# Antibody mutations against p2-like prophage tail protein X

The target was p2-like prophage tail protein X from Paraburkholderia.

Target sequence: MAKTIRTSDGDVLDELCYAFYGSLAGVVEAVYEANPGLAARTQPFAAGILITLPDLDVQRDEPVQLWT

Starting Fv, numbered sequentially along each chain: VH: QVQLQQSGPRLVRPSQTLSLTCAISGDSITNTDYAWSWIRQSPSRGLEWLGRTYYRSSWRNDYAVSVKSRITVNPDTSRNQFTLQLNSVTPEDTALYYCARELNSDTEIYIEYWGQGTLVTVSS VL: QSALTQPASVSGSPGQSITISCTGTSSDGVFLVNVTWYQQHPDKAPKVLLYYASDRPSGVSSRFSGSKSGNTASLTISGLQAEDQADYHCSSIVGGGLWVFGGGTKLTVL

Predicted starting complex, target first:
């Protein structure tokens, strides 16, 4: 299910996406598709912009790869 | 007026499993506006969010990276409660454990209600 | 070494304004997202004061305000009262909807 979040002053889209989804693969593009006009806004964002986060089934990035 | 009532043993031996239960009244564990989580607090590490369970088409879990290999949070819809299991405990797991309801609506995202807290000591 | 850095303590006199900072550790990849502040009195569970850096839930006094600039957030308490003496915790969403907390700040009202 989609969720709408509100920006705080200084927010940057890829940092928001990573915080909420845990991965960037295909995420930023999906968020732009769900938010017409967002790509034209200057980043970092001012506070109070509403961003729809689509319900995506993404795999969190692996934190560390150990070779032992 | 949701209420969260915690129960479980207050002393656990090293290497054993810490198990706590949080009973919910005044709301349903299947309410999709919420998630149901465990947080602990110790003097040395402060507040630590451990994990949650929530219903979104199916039951889902998110766990903190630091405990992901040892933790399970399970819903029990028939009793309207959820549990924490933390395996292979050491004295560093000694803490005050809270269960909580996280509000996760369209526009509000924060930890809304906290249980009374259960001090769990891990000691021989 | 909390994921978020807060001063260990701050103090102020009744009627003054004080500010508590919360900084993400950008070298560790911790950026502030949905900064949420909690107040905790002794022997009590935390209670939310602010979310999205500056929004107040219903019932929270307008004496509590917040802001964020870059990777630093601030909680400001105006008109300081004796009842404001408590621990204050900041938090942020990280890595797929997980929460992390700062180390906490003890506010003393003199």
């Amino acid at each position: 299910m989609a969720k709408t979040i509100r920006t705080s002053d200084g927010d940057v889209l890829d940092e928001l996406c990573y915080a909420f989804y845990g991965s960037l693969a295909g995420v930023v593009e999906a968020v732009y598709e769900a938010n017409p006009g967002l790509a034209a806004r200057t980043q970092p964002f001012a506070a109070g912009i509403l961003i729809t986060l689509p319900d995506l089934d993404v795999q969190r990035d692996e934190p560390v790869q150990l070779w032992t | 007026q949701v209420q969260l009532q915690q129960s479980g043993p207050r002393l656990v031996r090293p290497s054993q499993t810490l198990s706590l239960t949080c009973a919910i009244s005044g709301d349903s564990i299947t309410n999709t506006d919420y998630a149901w989580s465990w947080i602990r607090q110790s003097p040395s590490r402060g507040l630590e969010w451990l994990g949650r369970t929530y219903y979104r088409s199916s039951w889902r879990n998110d766990y903190a990276v630091s405990v992901k290999s040892r933790i399970t949070v399970n819903p029990d819809t028939s009793r309207n409660q959820f549990t924490l299991q933390l395996n292979s405990v050491t004295p560093e797991d000694t803490a005050l454990y809270y269960c909580a309801r996280e509000l996760n609506s369209d526009t509000e995202i924060y930890i809304e209600y906290w249980g009374q807290g259960t001090l769990v000591t891990v000691s021989s | 070494q909390s994921a978020l850095t807060q001063p260990a303590s701050v103090s102020g006199s009744p009627g003054q304004s004080i500010t508590i900072s919360c900084t993400g550790t950008s070298s560790d990849g911790v950026f502030l997202v949905n900064v949420t502040w909690y107040q905790q009195h002794p022997d009590k569970a935390p209670k939310v004061l602010l979310y999205y850096a500056s929004d107040r839930p219903s019932g929270v006094s307008s004496r509590f305000s917040g802001s964020k600039s870059g990777n630093t957030a601030s909680l400001t308490i105006s008109g300081l009262q004796a009842e404001d003496q408590a621990d204050y915790h900041c938090s942020s969403i990280v890595g797929g909807g997980l929460w992390v907390f700062g180390g906490g700040t003890k506010l003393t009202v003199l």

All structures and binding changes described here were computed predictions, not experimental observations.

## Trial 1: H:T107N and L:G95Y

In the starting design, the first reference, heavy-chain H:Thr107 grazed target Thr4 and Arg6, while light-chain L:Gly95 hydrogen-bonded through its backbone to Arg60 (target residues carry no prefix). The mutant ranked about level and was set aside. H:Asn107 made a backbone hydrogen bond to Arg6, and L:Tyr95 added contact with Tyr18, Pro63 and Trp67. Losses elsewhere, including the bond from L:Gly96 to Tyr18, may have offset these gains.

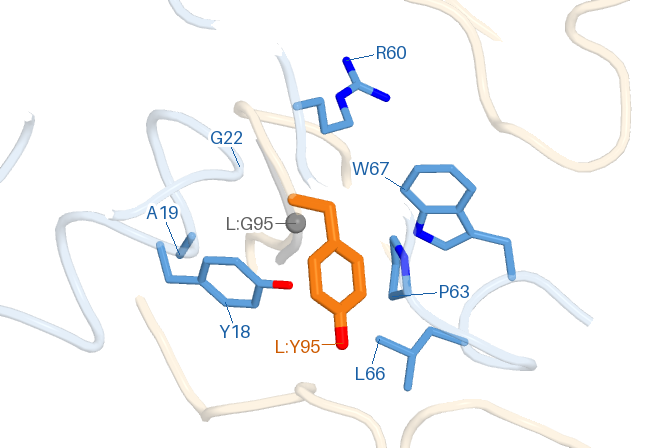
L:G95Y near Tyr18, Pro63 and Trp67, with the old side chain gray, the new one orange and target residues blue. Only one of the repeated predictions is pictured each time, with dashes for its possible hydrogen bonds; the text counts only contacts that most of the models share.

## Trial 2: L:F31H and L:V33Y

In CDR-L1, L:Phe31 lay against Glu15, and L:Val33 against Leu16, Ala19 and Phe20 of the same helix. The pair ranked far lower. Both new residues hydrogen-bonded to Glu15, but L:Tyr33 lost Phe20, and L:Tyr52 lost its bond to Ser8. Tyrosine was probably too bulky for valine's hydrophobic site.

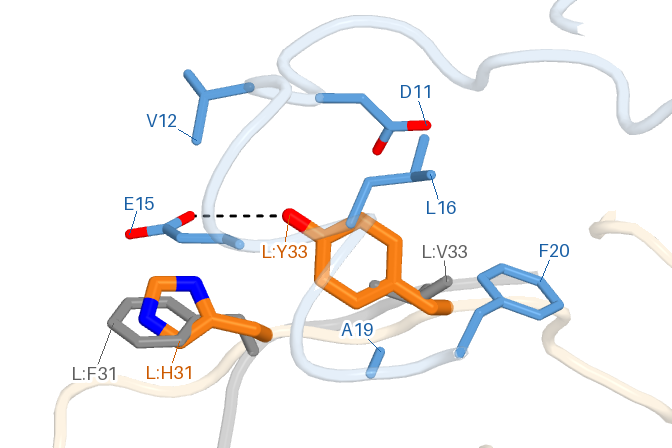
L:V33Y and L:F31H beside Glu15, Leu16, Ala19 and Phe20.

## Trial 3: H:R56L and L:G96M

H:Arg56 touched Met1 near the like-charged Lys3, while the backbone of L:Gly96 in CDR-L3 hydrogen-bonded to Tyr18, Ala19 and Arg60. This variant was expected to be a much weaker binder. H:Leu56 kept Met1, and L:Met96 reached Tyr21 and Gly22 but gave up the Tyr18 bond. The links from H:Asp62 to Arg60 and H:Asn104 to Lys3 also disappeared, suggesting that a side chain at L:96 disturbed the wider fit.

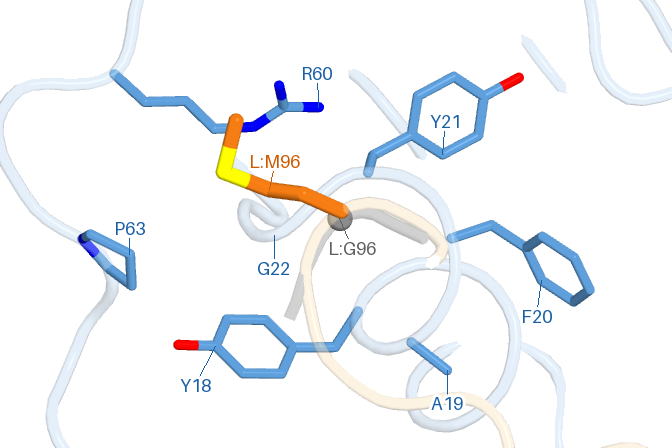
L:G96M among Tyr18, Ala19, Tyr21, Gly22 and Arg60.

## Trial 4: L:I93M and L:V94P

L:Ile93 covered Ala19 and Phe20, and its neighbor L:Val94 only brushed Ala19. Together the mutations were expected to hurt. L:Met93 retained just Phe20, L:Pro94 made little contact, and L:Val33 lost Phe20. Either losing the branched isoleucine or constraining the loop with proline could have loosened the packing on the helix.

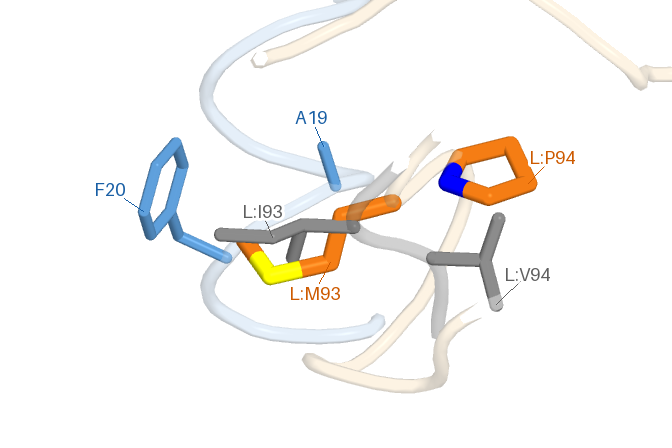
L:I93M and L:V94P beside Ala19 and Phe20.

## Trial 5: H:T107V and L:F31Y

H:Thr107 in CDR-H3 skimmed Thr4 and Arg6, and L:Phe31 rested on Glu15. The design ranked higher and became the reference. H:Val107 settled against Thr4 and Arg6 and paired its backbone with Thr4, to which H:Asp106 also gained a hydrogen bond. L:Tyr31 still touched Glu15. Valine favors extended backbones and plausibly suited this target strand, although neither mutation was tested alone.

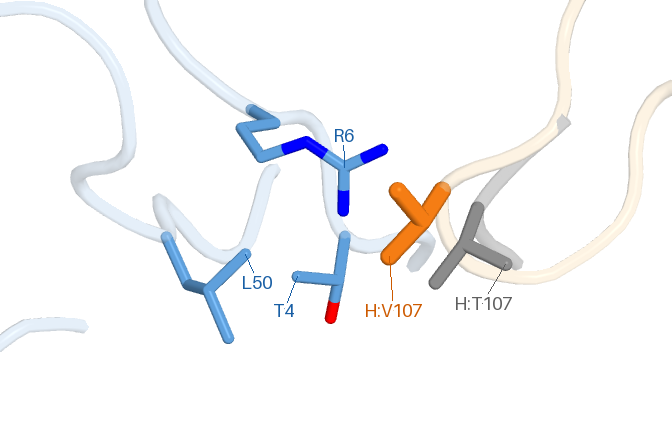
H:T107V with Thr4, Arg6 and Leu50.

## Trial 6: L:G95A and L:G96A

Both glycines made backbone hydrogen bonds to Arg60, and L:Gly96 also bonded to Tyr18 and Ala19. The double alanine ranked lower than the reference. L:Ala95 met Tyr18 and Pro63, and L:Ala96 kept the helix bonds, but neither bonded to Arg60. Even methyl groups seemed to upset this close backbone approach, despite new contacts with the target's C-terminal end.

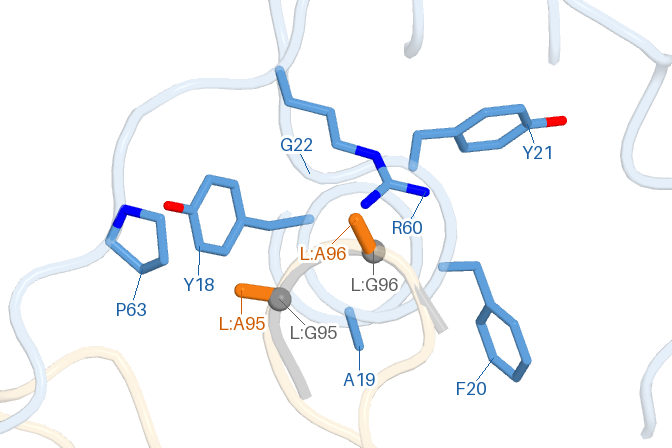
L:G95A and L:G96A near Tyr18, Ala19, Arg60 and Pro63.

## Trial 7: H:R56V and H:N104Y

In the reference, H:Arg56 scarcely reached Met1, and H:Asn104 hydrogen-bonded to Lys3. Weaker binding was predicted for the mutant. H:Val56 contacted Met1, while H:Tyr104 lay along Lys3 and made a backbone hydrogen bond to it. These contacts did not explain the decline.

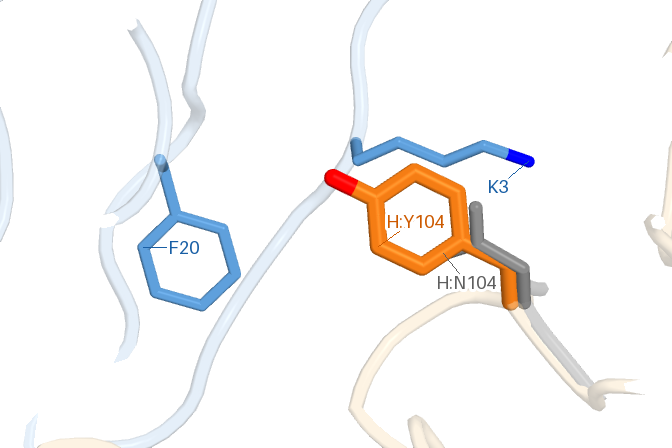
H:N104Y beside Lys3 and Phe20.

## Trial 8: H:N104D and L:L98K

H:Asn104 held its hydrogen bond to Lys3, and L:Leu98 sat at the fringe of Arg60. The ranking hardly moved, so the reference stayed. H:Asp104 formed a salt bridge with Lys3, whereas L:Lys98 found no stable partner. Any gain from the charge pair may have been cancelled as H:Asp62 lost packing against Arg60 and L:Tyr52 lost its bond to the Arg6 backbone.

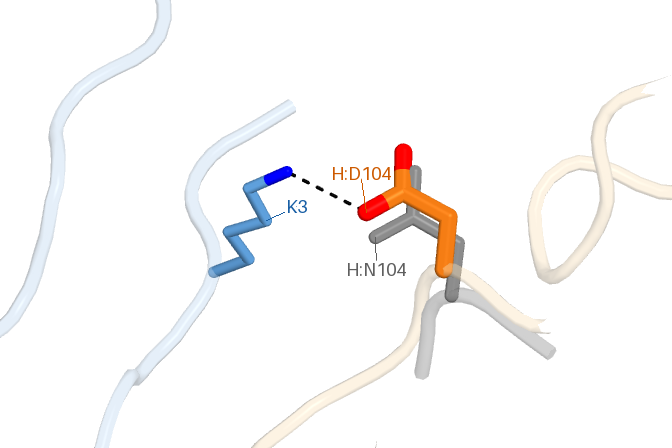
H:N104D next to Lys3.

## Trial 9: H:N104W and L:G97F

H:Asn104 bonded to Lys3, and L:Gly97 paired its backbone with Ala19. The mutations were expected to help, and both entered the reference. H:Trp104 leaned on Lys3, while L:Phe97 preserved the Ala19 bond and added contact with Lys3 and Phe20. Covering more nonpolar surface without losing the backbone pairing was a likely benefit, though each ring's share remained unresolved.

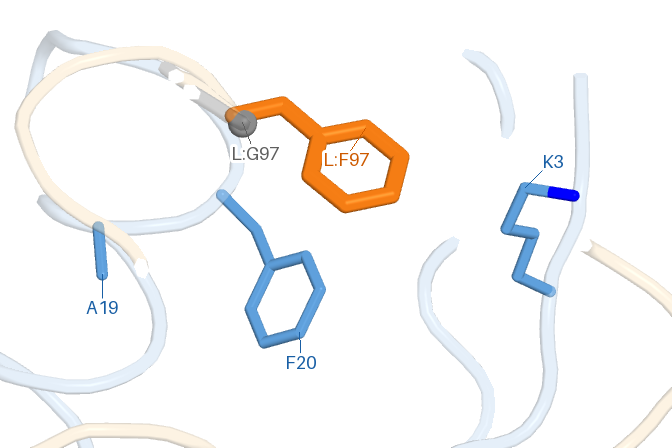
L:G97F with Lys3, Ala19 and Phe20.

## Trial 10: H:W104D and H:V107L

H:Trp104 rested against Lys3, and H:Val107 against Thr4 and Arg6. Predicted binding was essentially unchanged, and the pair was not kept. H:Asp104 made a salt bridge with Lys3, and H:Leu107 bonded to the Thr4 backbone and extended to Ile5 and Leu50. Lys3, however, lost both tryptophan and L:Phe97 as packing partners, perhaps making an even trade.

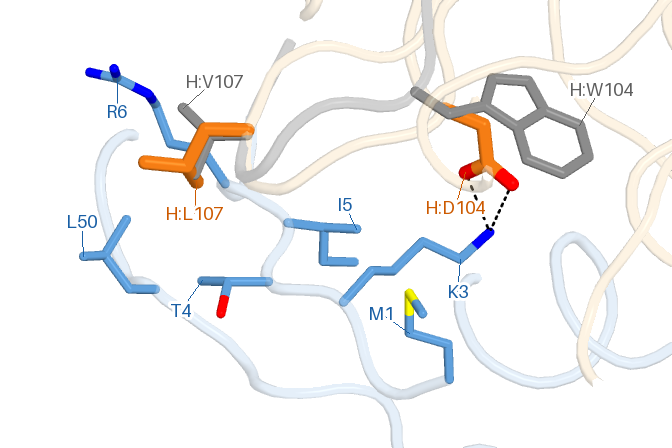
H:V107L and H:W104D along Lys3, Thr4, Ile5, Arg6 and Leu50.

## Trial 11: L:G96T and L:V100W

L:Gly96 bonded through its backbone to Tyr18, Ala19 and Arg60; L:Val100 had no lasting target contact. The result ranked far below the reference. L:Thr96 lost all those bonds and touched Tyr21 instead, while L:Trp100 remained off the interface. Branched threonine probably distorted the loop, though tryptophan might also have strained the antibody internally.

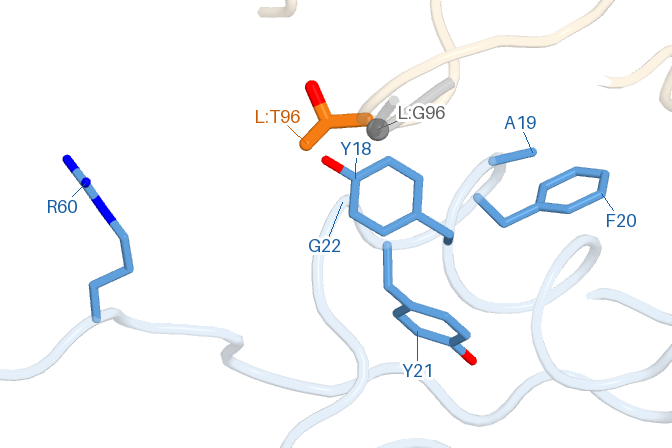
L:G96T near Tyr18, Ala19, Tyr21 and Arg60.

## Trial 12: H:I109Y and L:L32R

H:Ile109 contacted Phe20, and L:Leu32 lightly touched Asp11. This design ranked alongside the reference without replacing it. H:Tyr109 traded Phe20 for Lys3, Thr4 and Ile5, bonding to the Thr4 backbone, and L:Arg32 formed a salt bridge with Glu15. Since L:Tyr31 lost Glu15 and L:Tyr52 lost Ile5, the new contacts apparently displaced existing ones.

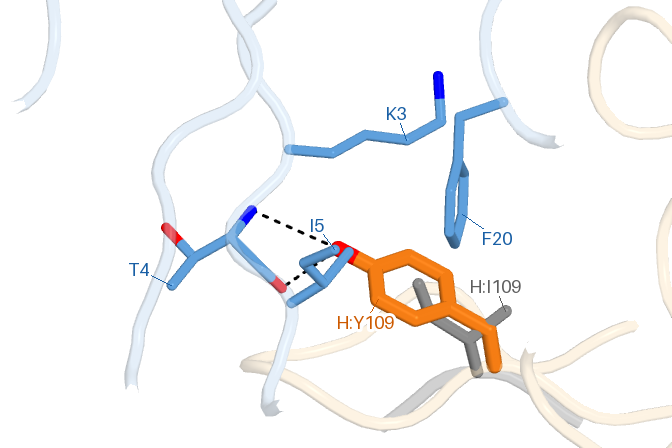
H:I109Y among Lys3, Thr4, Ile5 and Phe20.

## Trial 13: L:Y52W and L:D55W

In CDR-L2, L:Tyr52 lay over Ile5 and Arg6 and hydrogen-bonded to Arg6 and Ser8, while L:Asp55 made a salt bridge with Arg6. The double tryptophan was expected to be a weaker binder. L:Trp52 reached Phe20 but lost the bond to the Arg6 backbone, and L:Trp55 merely rested on Arg6. Extra bulk seemed a poor substitute for polar pairing with this arginine.

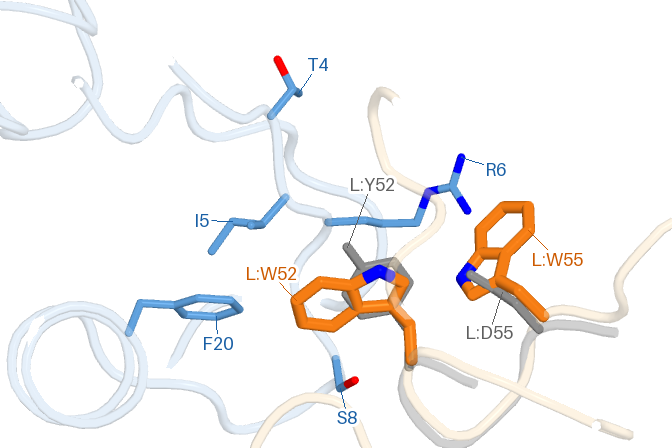
L:Y52W and L:D55W around Ile5, Arg6, Ser8 and Phe20.

## Trial 14: H:W104D and L:Y31K

H:Trp104 lay against Lys3, and L:Tyr31 against Glu15. The combination ranked higher and took over as the reference. H:Asp104 formed a salt bridge with Lys3, which now touched H:Ile109 instead of L:Phe97. L:Lys31 contacted Glu15 without a salt bridge. Better charge matching was a plausible cause, but H:Asp104 had appeared in neutral pairs before, so the gain may have depended on L:Lys31.

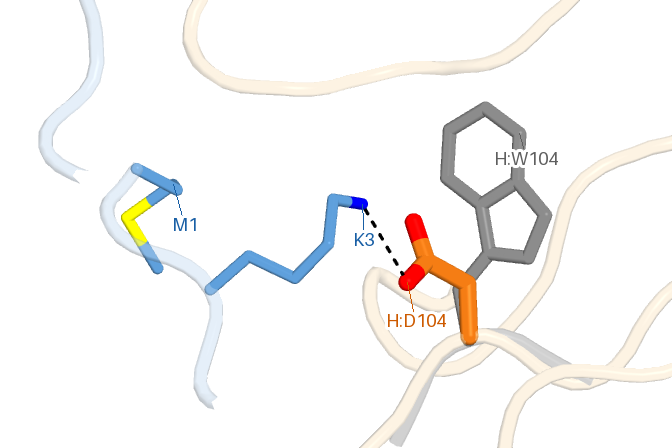
H:W104D beside Met1 and Lys3.

## Trial 15: L:D55T and L:G96Y

L:Asp55 paired its charge with Arg6, and L:Gly96 made backbone bonds to Tyr18, Ala19 and Arg60. Replacing them was expected to hurt. L:Thr55 offered Arg6 only a hydrogen bond. L:Tyr96 kept the Ala19 bond and reached Gly22, Asp61 and Pro63, but the loop's bonds to Tyr18 and Arg60 vanished. The added contacts probably could not repay those losses and the missing salt bridge.

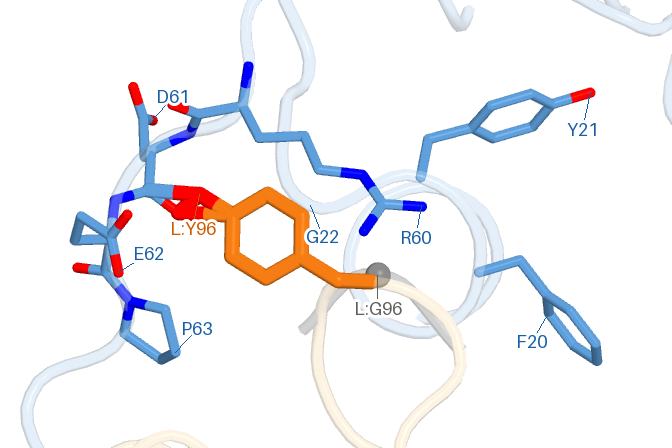
L:G96Y near Gly22, Arg60, Asp61 and Pro63.

## Trial 16: H:R60Y and L:V33L

H:Arg60 in CDR-H2 formed a salt bridge with the target's Asp55, and L:Val33 nestled against Leu16, Ala19 and Phe20. The variant ranked much lower. H:Tyr60 only grazed Met1, L:Leu33 lost Phe20, and contacts with target Arg6 and Arg60 fell away elsewhere. The broken salt bridge, a poorer fit on the helix, or both could have been responsible.

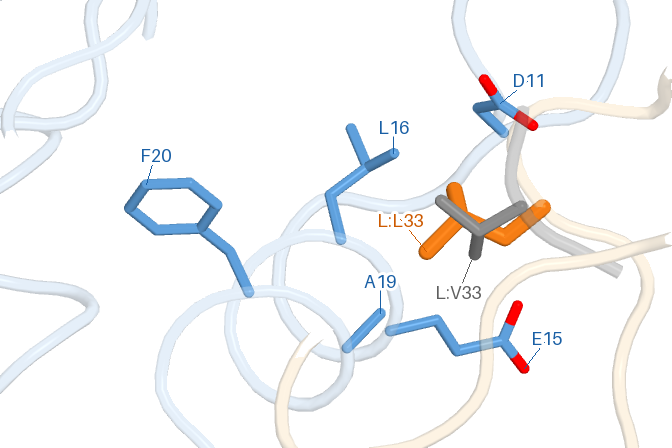
L:V33L beside Leu16, Ala19 and Phe20.

## The design with H:N104D, H:T107V, L:F31K and L:G97F

The best design came from trial 14, building on trials 5 and 9. It ranked far higher than the start, and its interface was predicted with confidence.

Final Fv: VH: QVQLQQSGPRLVRPSQTLSLTCAISGDSITNTDYAWSWIRQSPSRGLEWLGRTYYRSSWRNDYAVSVKSRITVNPDTSRNQFTLQLNSVTPEDTALYYCARELDSDVEIYIEYWGQGTLVTVSS VL: QSALTQPASVSGSPGQSITISCTGTSSDGVKLVNVTWYQQHPDKAPKVLLYYASDRPSGVSSRFSGSKSGNTASLTISGLQAEDQADYHCSSIVGGFLWVFGGGTKLTVL

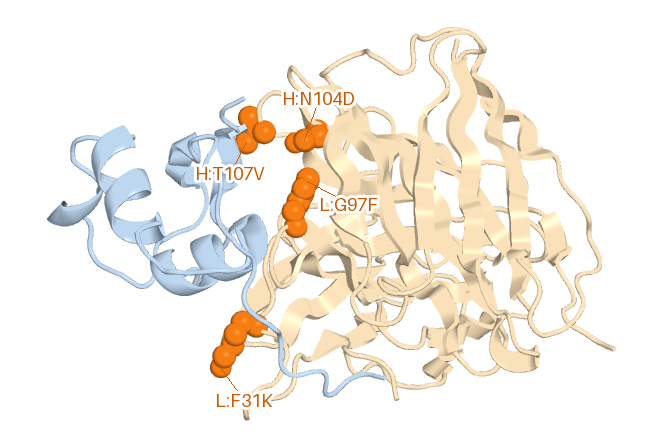
The final complex, with the target pale blue, the binder pale orange and side chains that differ from the start as orange spheres.

## What the predictions favored

On the target helix, the predictions favored compact, branched side chains against Ala19 and Phe20, supplied by L:Val33 and L:Ile93, with the aromatic L:Phe97 alongside. Glycines at L:95 and L:96 let the loop backbone bond to Tyr18, Ala19 and Arg60. Along the strand from Lys3 to Arg6, the favored residues were hydrophobic H:Val107 and H:Ile109, plus L:Tyr52, which combined packing with hydrogen bonding.

Complementary charges surrounded this core: H:Asp104 with Lys3, L:Asp55 with Arg6, H:Asp62 with Arg60, H:Arg60 with Asp55, L:Lys68 with Asp11, and L:Lys31 near Glu15.

Because mutations came in pairs, single-position preferences remained inferences. The clearest things to avoid were replacing L:Gly96 and enlarging L:Val33, since every design that did either ranked lower. So did those that replaced the salt-bridging L:Asp55 or H:Arg60. Overall, the predictions favored adding contact only where the existing backbone bonds to the helix and the salt bridges survived.